Q: An isoleucine followed by two lysines, a greasy side chain right beside positive charge, marks one strand of this DUF2945 domain-containing protein from Actinomadura bangladeshensis. The binder is an antibody Fv, numbered sequentially along each chain.

The target: MEQFSVGDHVRWNSEAGYVEGVIIKKHTKDVEYKGHMRRCSKDDPQYEIQSDKTDHVAMHKGKALTKL

The starting design: VH: QVQLVQSGAEVKKPGASVKVSCKASGYTFTNYTIHWVRQAPGQGLEWMGTIIPLIGYTNYAQKFQGRVSMTRDTSTSTVYMELSSLRYEDTAVYYCAREYSEDDDDSPDDDDDALGYWGQGTLVTVSS VL: QSVLTQPASVSGSPGQSITISCTGTSSDIRNFDSISWYQQHPGKAPKLMIYEASKRPSGVSSRFSGSKSGNTASLTISGLQAEDEADYYCFSEAAVFAYVFGGGTKLTVL

Predicted starting complex, target first:
Amino acid sequence: MEQFSVGDHVRWNSEAGYVEGVIIKKHTKDVEYKGHMRRCSKDDPQYEIQSDKTDHVAMHKGKALTKL
Amino acid sequence: QVQLVQSGAEVKKPGASVKVSCKASGYTFTNYTIHWVRQAPGQGLEWMGTIIPLIGYTNYAQKFQGRVSMTRDTSTSTVYMELSSLRYEDTAVYYCAREYSEDDDDSPDDDDDALGYWGQGTLVTVSS
Amino acid sequence: QSVLTQPASVSGSPGQSITISCTGTSSDIRNFDSISWYQQHPGKAPKLMIYEASKRPSGVSSRFSGSKSGNTASLTISGLQAEDEADYYCFSEAAVFAYVFGGGTKLTVL
């Protein structure tokens, strides 16, 4: 399973098409995001990504991300 | 050995700006998040903001939004905090702090939110 | 006013145990398992005592322990000693890279 690092530039699909951003945080333990607990582990982390174009911070598993 | 060495005390007038430096050593500078925390005389600790030195990402406490700027210079392993439009209530000791790492794992992906290492503090006095 | 609430002061006698609470809400604090605790003596920088709610960094006495239940984190100091007299702060992430300290608790050893 591919993992990413803080500072990696990545791309994912959103409802508005492909979006790009920079990983700012990696979660290997459960964490709250937008009112819901997100399951995270060292083997299946989730990442917070600062959008390149907006102030939005997204959260995705590595499977949703492509390293640029 | 992790060290954070801050610039010396400053005396400023209301309306001026101050820029405090925090030079890091003993670790890979770009692997860890740095925070700024202040403490007014006789008061508690107040988080001001965070910088990720690798990428320059910052986030500031709402109270300081528009008056604070945090930057870094990776060539000198130094972070800076600049506070503008100073007021008397900005008189405080200003600390930089590095996030804690549970192990010797010098990796940006496995860091803790806790503040493991602290600078010595910089007194900024705002007086006329 | 902090979203993390601590008592303003606590006291205990040498040899006793004391507990300092830190209470927030699930809407204000991202994860209570990530709360950390700091000790500060007058004129000194704070020192990390507990991270991830219950873990001790290397070099911190086992007399210090942390726990959490629901929306309350607790710092317990057993075998109270004179040098434990200090201010204590809890700290947590409220939003991504946005953090908050509790208001602080002055511990007096009588």
């Amino acid at each position: 399973m591919e993992q990413f690092s803080v500072g990696d530039h990545v791309r994912w699909n959103s409802e508005a098409g492909y979006v790009e951003g920079v990983i700012i945080k990696k979660h290997t333990k459960d964490v709250e995001y937008k009112g819901h607990m997100r399951r995270c582990s060292k083997d299946d982390p989730q990442y917070e990504i600062q959008s390149d174009k907006t102030d939005h911070v997204a959260m995705h598993k590595g499977k949703a991300l492509t390293k640029l | 050995q992790v060290q954070l060495v801050q610039s010396g005390a400053e005396v400023k007038k209301p309306g001026a700006s101050v820029k405090v430096s925090c030079k890091a050593s003993g670790y890979t500078f770009t692997n860890y998040t740095i925070h700024w925390v202040r403490q007014a005389p006789g008061q508690g600790l107040e988080w001001m903001g965070t910088i990720i030195p690798l990428i320059g990402y910052t986030n500031y406490a709402q109270k300081f939004q528009g008056r604070v700027s945090m930057t870094r210079d990776t060539s000198t392993s130094t972070v800076y905090m600049e506070l503008s439009s100073l007021r008397y209530e900005d008189t405080a000791v200003y600390y930089c702090a590095r996030e804690y790492s549970e192990d010797d794992d010098d990796s940006p992906d496995d860091d803790d939110d806790a503040l493991g290492y602290w600078g010595q503090g910089t007194l900024v006095t705002v007086s006329s | 006013q902090s979203v993390l609430t601590q008592p303003a002061s606590v006291s205990g006698s040498p040899g006793q145990s004391i507990t300092i609470s830190c209470t927030g809400t699930s809407s204000d604090i991202r994860n209570f398992d990530s709360i950390s605790w700091y000790q500060q003596h007058p004129g000194k920088a704070p020192k990390l005592m507990i991270y991830e709610a219950s873990k001790r960094p290397s070099g911190v006495s086992s007399r210090f322990s942390g726990s959490k239940s629901g929306n309350t984190a607790s710092l317990t100091i057993s075998g109270l000693q004179a040098e434990d007299e200090a201010d204590y702060y809890c700290f947590s992430e409220a939003a991504v890279f946005a953090y908050v300290f509790g208001g602080g608790t002055k511990l007096t050893v009588l």

How do they meet?

A: Every structure and effect on binding here is a model's prediction, not a measurement. Heavy-chain I52 and Y57 and light-chain F97 gather around target I24. Heavy-chain D113 and light-chain E93 form salt bridges with target K25, heavy-chain D109 with target K26, and light-chain E52 with target K29.

Q: Could light-chain F97L strengthen binding?

A: Yes, it is predicted to, and this becomes the best design so far. In CDR-L3, the phenylalanine lies against target I24 and K25, while leucine keeps only I24. Meanwhile heavy-chain I52 reaches target V6, heavy-chain Y57 hydrogen-bonds to target Q50, and light-chain V96 meets target I24. A smaller hydrophobic side chain may let its neighbours settle closer.

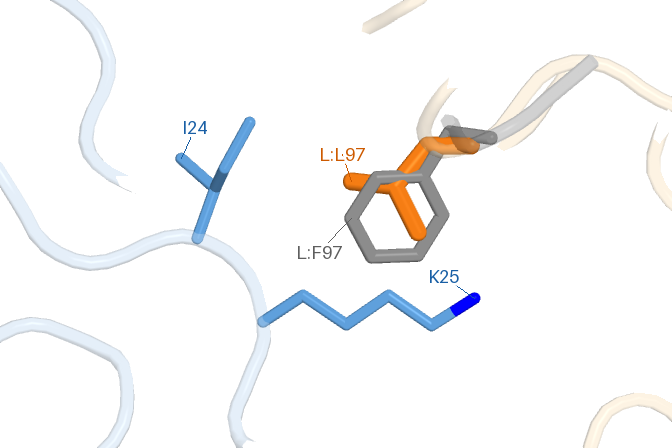
Light-chain F97L beside target I24 and K25, with the old side chain gray, the new one orange and target residues blue. Throughout, dashed lines are the polar contacts of just the one model drawn; the description keeps to bonds found in a majority of the models.

Q: Assume light-chain N31S is introduced. Is binding predicted to drop?

A: No, it is predicted to stay about level, and the change is not kept. This CDR-L1 asparagine only grazes target D30 and V31, whereas serine hydrogen-bonds to the backbone of target E32. Heavy-chain E102 gains a salt bridge with target K29, but light-chain D33 comes close to the like charge of target E32, which may offset the gains.

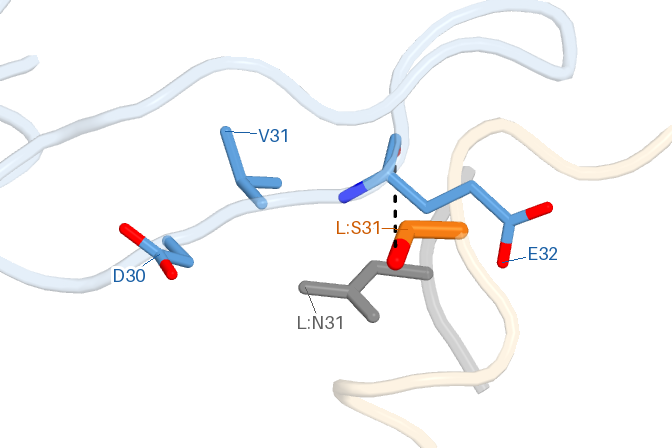
Light-chain N31S with target D30, V31 and E32.

Q: Tell me if heavy-chain Y32H/D112T with light-chain N31S compromises binding.

A: It doesn't; predicted binding improves, and all three changes carry forward. Heavy-chain positions 32 in CDR-H1 and 112 in CDR-H3 have no stable contact with the target before or after, and light-chain S31 has none here either. The salt bridge from heavy-chain E102 to target K29 appears again, but it also forms with N31S alone, so the contacts leave the gain unexplained.

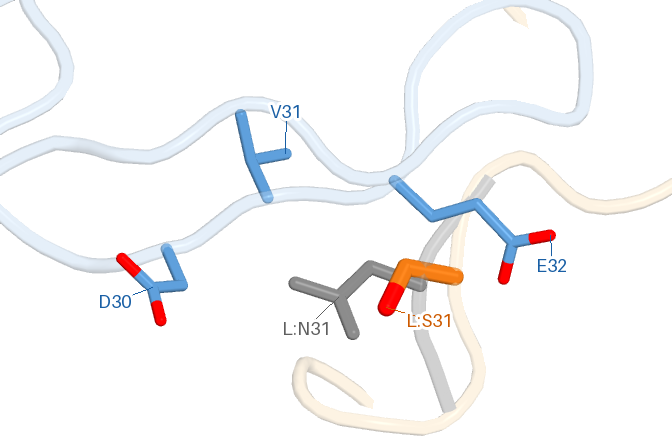
Light-chain N31S, one of this trial's changes, with target D30, V31 and E32.

Q: Could heavy-chain D113S tighten the complex?

A: No, the model expects weaker binding than with the best design so far. The CDR-H3 aspartate forms a salt bridge with target K25, and serine offers only a hydrogen bond. That lysine appears to prefer a charged partner here.

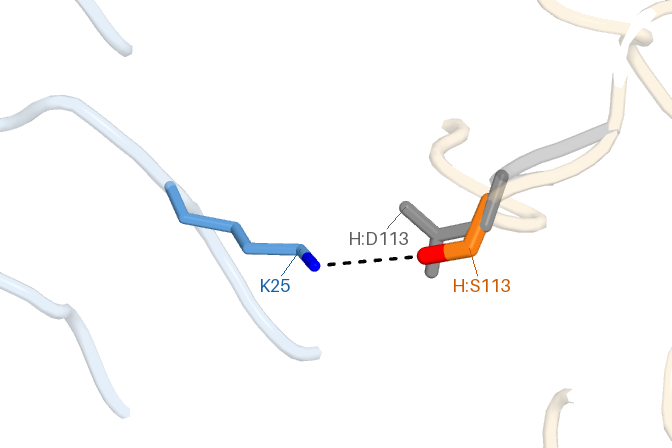
Heavy-chain D113S with target K25.

Q: Suppose light-chain L97Q goes in. Is binding expected to fall?

A: Yes, it is predicted to fall. Glutamine still rests on target I24, but a polar amide is probably a poorer match for that hydrocarbon surface. Heavy-chain E102 also loses its salt bridge with target K29. New contacts from heavy-chain I55 to target V22, and from light-chain R30 to target V31 and E32, apparently do not compensate.

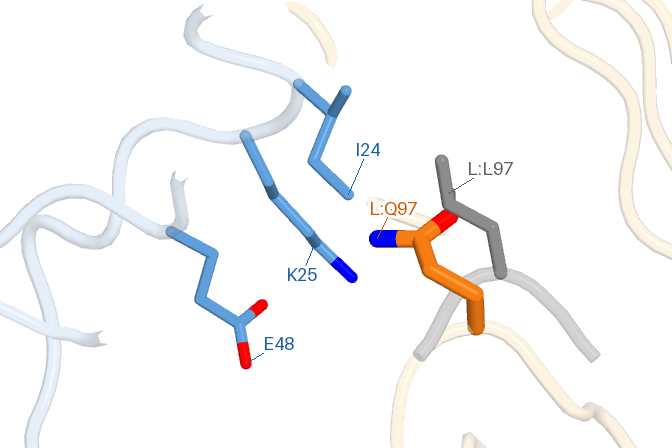
Light-chain L97Q with target I24, K25 and E48.

Q: Tell me whether heavy-chain L54I/I55E/D109E harms binding.

A: Yes, predicted binding is far worse. Beforehand, L54 in CDR-H2 brushes target V6, I55 lies on target G7, and D109 in CDR-H3 pairs with target K26. Afterwards the model cannot place the antibody reliably. A carboxylate may be unwelcome against the glycine, where little offsets the cost of shedding water, but the three changes cannot be separated.

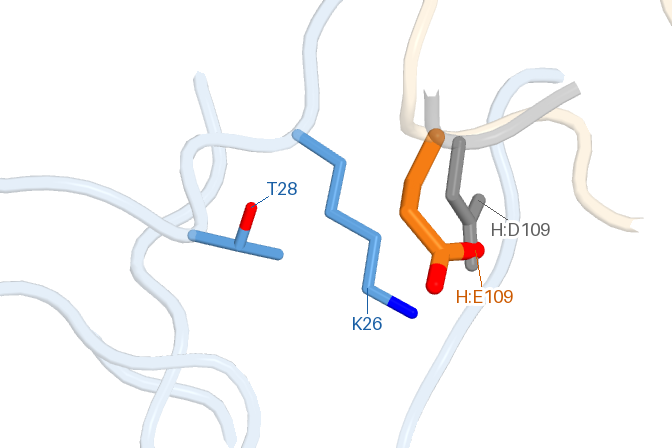
Heavy-chain D109E, one of this trial's changes, with target K26 and T28.

Q: Could light-chain Y99Q improve binding?

A: No, it likely weakens it greatly, according to the prediction. This CDR-L3 tyrosine hydrogen-bonds to target K25 in the starting design but only skims it in the best design so far, and glutamine makes no lasting contact. Light-chain V96 loses its hold on target E48 and V57, although light-chain L97 picks up V57. The ring may support the loop's shape, which would explain so large an effect from so light a contact.

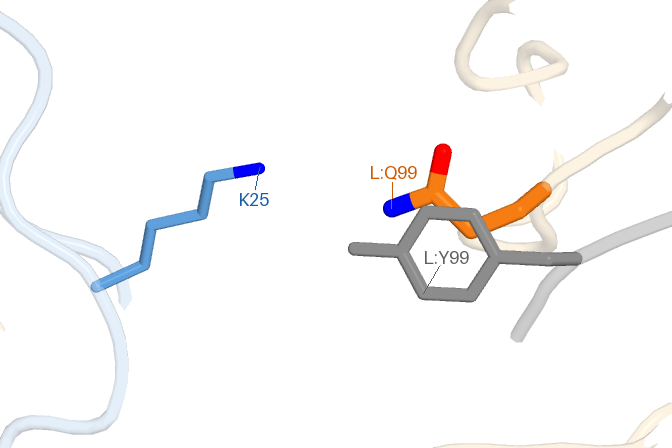
Light-chain Y99Q with target K25.

Q: Assume heavy-chain I55V/D109H and light-chain E52S are introduced. Does predicted binding drop?

A: Yes, steeply. Valine keeps the contact with target G7, but histidine leaves target K26 for V6, giving up a salt bridge. In CDR-L2, serine replaces the salt bridge to target K29 with a faint touch, and light-chain V96 slips off target E48. Removing two acids from a lysine-rich site is a plausible cause, though no single change can be blamed.

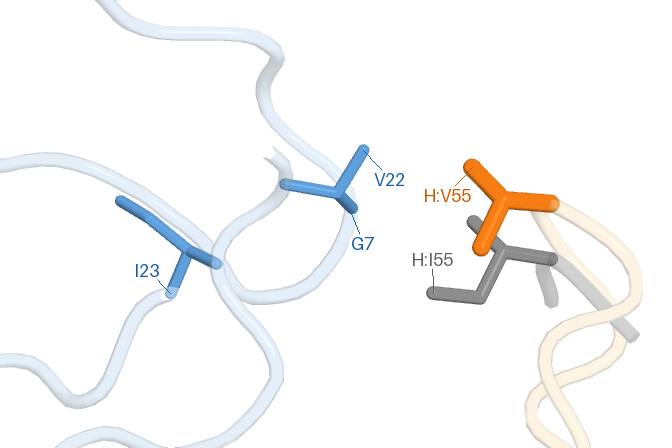
Heavy-chain I55V, one of this trial's changes, with target G7, V22 and I23.

Q: Tell me if heavy-chain D109N alone compromises binding.

A: No, computed binding is about the same, and the best design so far stands. Asparagine loses the salt bridge but still lies against target K26 and adds contact with target V6. The charge at this position therefore seems dispensable when a side chain of similar shape stays in place. That cautions against blaming the previous trial on this salt bridge alone.

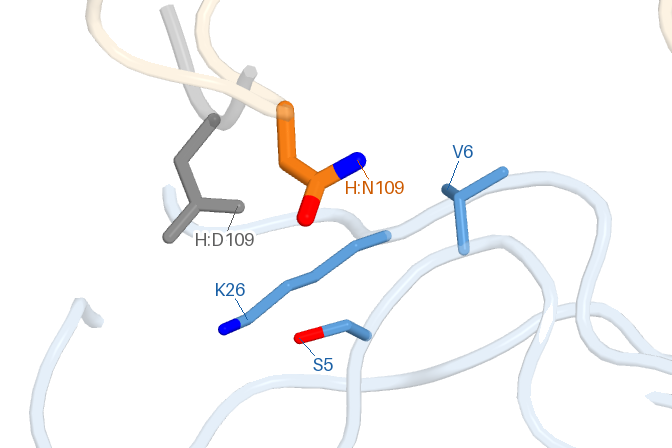
Heavy-chain D109N with target S5, V6 and K26.

Q: Could light-chain L97T boost binding?

A: No, it is predicted to reduce it. The shorter threonine scarcely reaches target I24. As with glutamine, light-chain R30 gains contact with target V31 and E32 while heavy-chain E102 lets go of target K29, and here heavy-chain D109 adds a hydrogen bond to target S5. Taken together, the variants at 97 suggest a preference for a medium-sized nonpolar side chain.

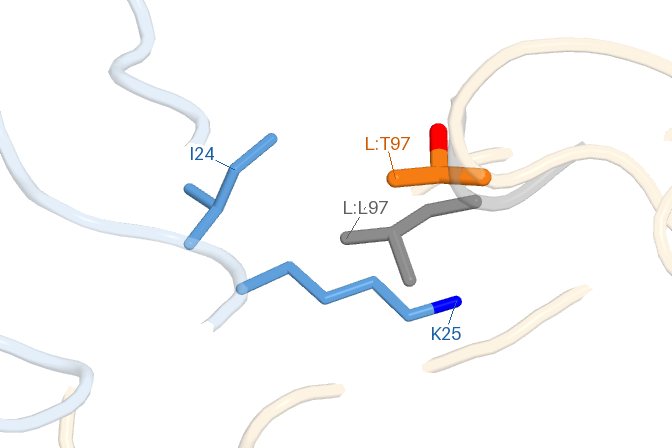
Light-chain L97T with target I24 and K25.

Q: Say heavy-chain Y57T is made. Is binding predicted to weaken?

A: Yes, by a large margin. The CDR-H2 tyrosine covers target I24 and Q50 and hydrogen-bonds to Q50, while threonine holds on to neither. Heavy-chain I52 also leaves target V6 and light-chain V96 leaves target E48, though heavy-chain I55 finds target V22. Tyrosine combines a broad ring with a distant hydroxyl, and threonine is probably too short for either job.

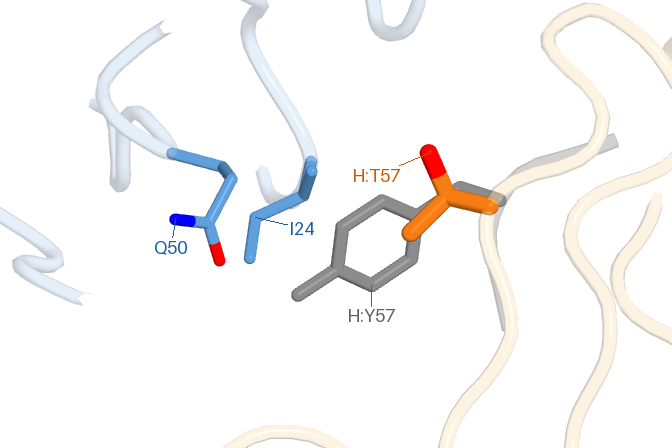
Heavy-chain Y57T with target I24 and Q50.

Q: Tell me whether heavy-chain I52L with light-chain S34I/V96I hurts binding.

A: It doesn't; binding is predicted to strengthen, making this the best design so far. Heavy-chain L52 stays on target I24 but gives up V6. Light-chain I34 lightly touches target V31, where serine had no settled contact. Light-chain I96 extends valine's contact with target E48 and V57 to I24 and K25.

Nearby, light-chain R30 forms a backbone-to-backbone hydrogen bond with target K34, while light-chain S31 bonds to the backbone of target E32 and rests on Y33. Fuller packing and a better-seated CDR-L1 may both help, but the credit belongs to the set.

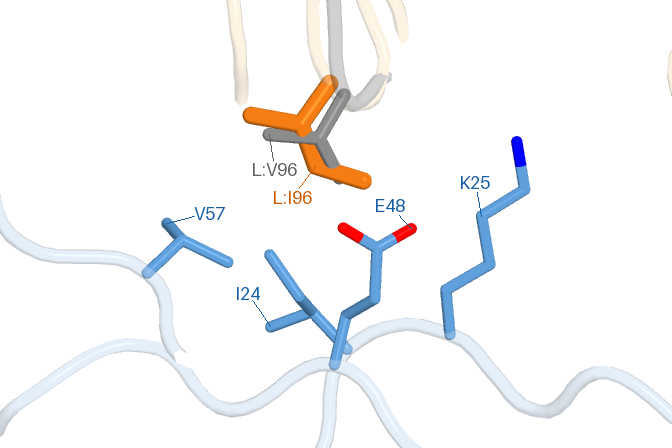
Light-chain V96I, one of this trial's changes, with target I24, K25, E48 and V57.

Q: Could light-chain S31Y raise affinity?

A: No, predicted affinity falls sharply. Tyrosine touches target H27, V31 and Y33 and hydrogen-bonds to target E48. However, serine's bond to the backbone of target E32 disappears, as does the backbone bond between light-chain R30 and target K34. The bulky ring may push CDR-L1 off the target's backbone, costing more than its new contacts return.

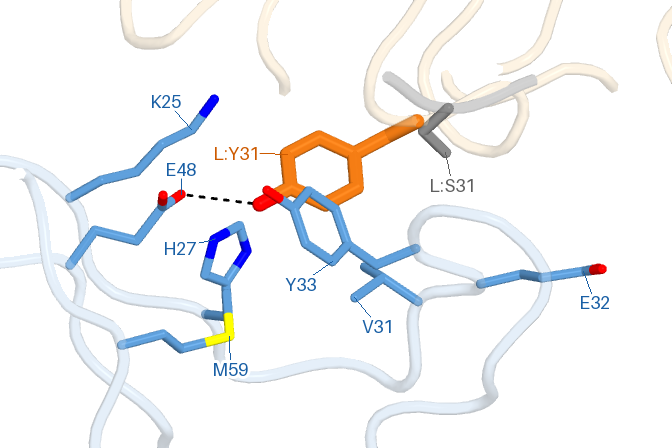
Light-chain S31Y with surrounding target residues, including H27, V31, E32, Y33 and E48.

Q: Assume heavy-chain E102L and light-chain I29M/Y99N are introduced. Is binding expected to drop?

A: Yes, it is predicted to be much weaker, with no dependable binding arrangement. Leucine cannot reproduce the salt bridge from heavy-chain E102 to target K29. Light-chain I29 and Y99 only graze target K34 and K25, respectively, but replacing Y99 with another amide is already costly in an earlier trial. Any of these changes could contribute.

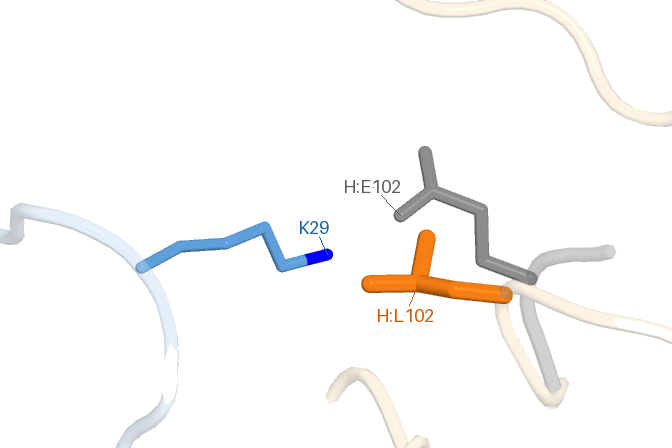
Heavy-chain E102L with target K29, shown with the variant laid onto the earlier design's pose.

Q: Tell me if light-chain S26L/S27L/S31I compromises binding.

A: Yes, severely in the prediction, and the model settles on no trustworthy complex. Light-chain S26 and S27 sit at the fringe of target K34, and S31 lies against target E32 and Y33. Three larger hydrophobic side chains remove the hydroxyls and may crowd CDR-L1, though their separate effects are unknown.

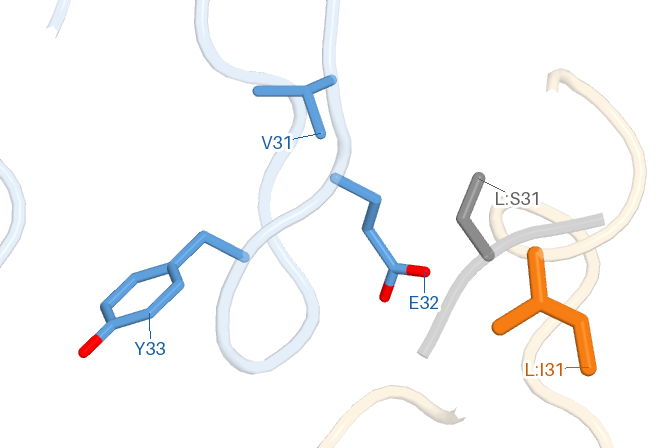
Light-chain S31I, one of this trial's changes, with target V31, E32 and Y33.

Q: Could heavy-chain I55V with light-chain S26G/S31P strengthen binding?

A: No, modelled binding is far worse, and the antibody's placement is again uncertain. Valine shortens the side chain over target G7, and glycine may loosen CDR-L1 near target K34. Proline restricts the backbone and cannot donate serine's hydrogen bond to target E32. A distorted loop is plausible, but this trial isolates none of the changes.

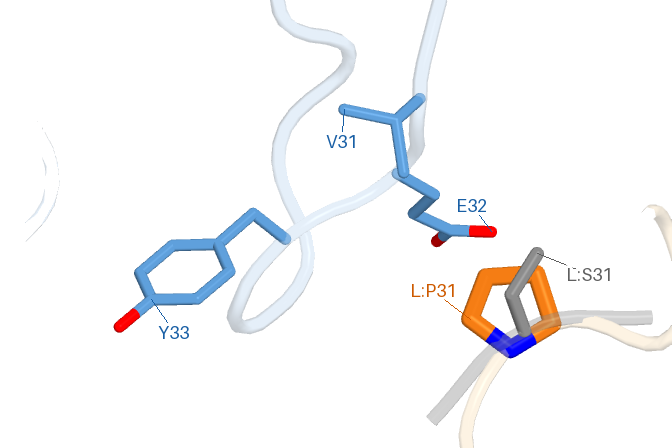
Light-chain S31P, one of this trial's changes, with target V31, E32 and Y33.

Q: Which design comes out best overall?

A: The one carrying heavy-chain Y32H/I52L/D112T and light-chain N31S/S34I/V96I/F97L. It is predicted to bind far better than the start, with a confidently modelled interface.

Its sequence: VH: QVQLVQSGAEVKKPGASVKVSCKASGYTFTNHTIHWVRQAPGQGLEWMGTILPLIGYTNYAQKFQGRVSMTRDTSTSTVYMELSSLRYEDTAVYYCAREYSEDDDDSPDDDTDALGYWGQGTLVTVSS VL: QSVLTQPASVSGSPGQSITISCTGTSSDIRSFDIISWYQQHPGKAPKLMIYEASKRPSGVSSRFSGSKSGNTASLTISGLQAEDEADYYCFSEAAILAYVFGGGTKLTVL

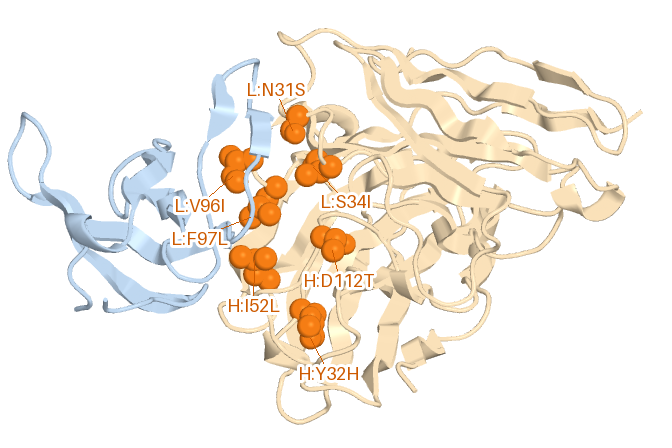
The whole final complex, with the target pale blue, the binder pale orange and side chains that differ from the start as orange spheres.

Q: What does this target want from a binder?

A: The predictions favor a hydrophobic cluster around target I24: aliphatic side chains at heavy-chain 52 and light-chain 96 and 97, plus heavy-chain Y57, which also bonds to target Q50. Leucine is the best of the residues tried at light-chain 97.

Around that cluster, they favor acids facing the target's lysines: heavy-chain D113 and light-chain E93 at K25, heavy-chain E102 and light-chain E52 at K29, and heavy-chain D110 at K42. Of these, only D113 is tested alone. Opposite target K26, heavy-chain 109 accepts aspartate or neutral asparagine.

They also favor a small polar residue at light-chain 31, with CDR-L1 lying along target E32 to K34. What they disfavor is bulk at that position, polar residues at light-chain 97, and the loss of either heavy-chain Y57 or light-chain Y99, even though Y99 hardly touches the target.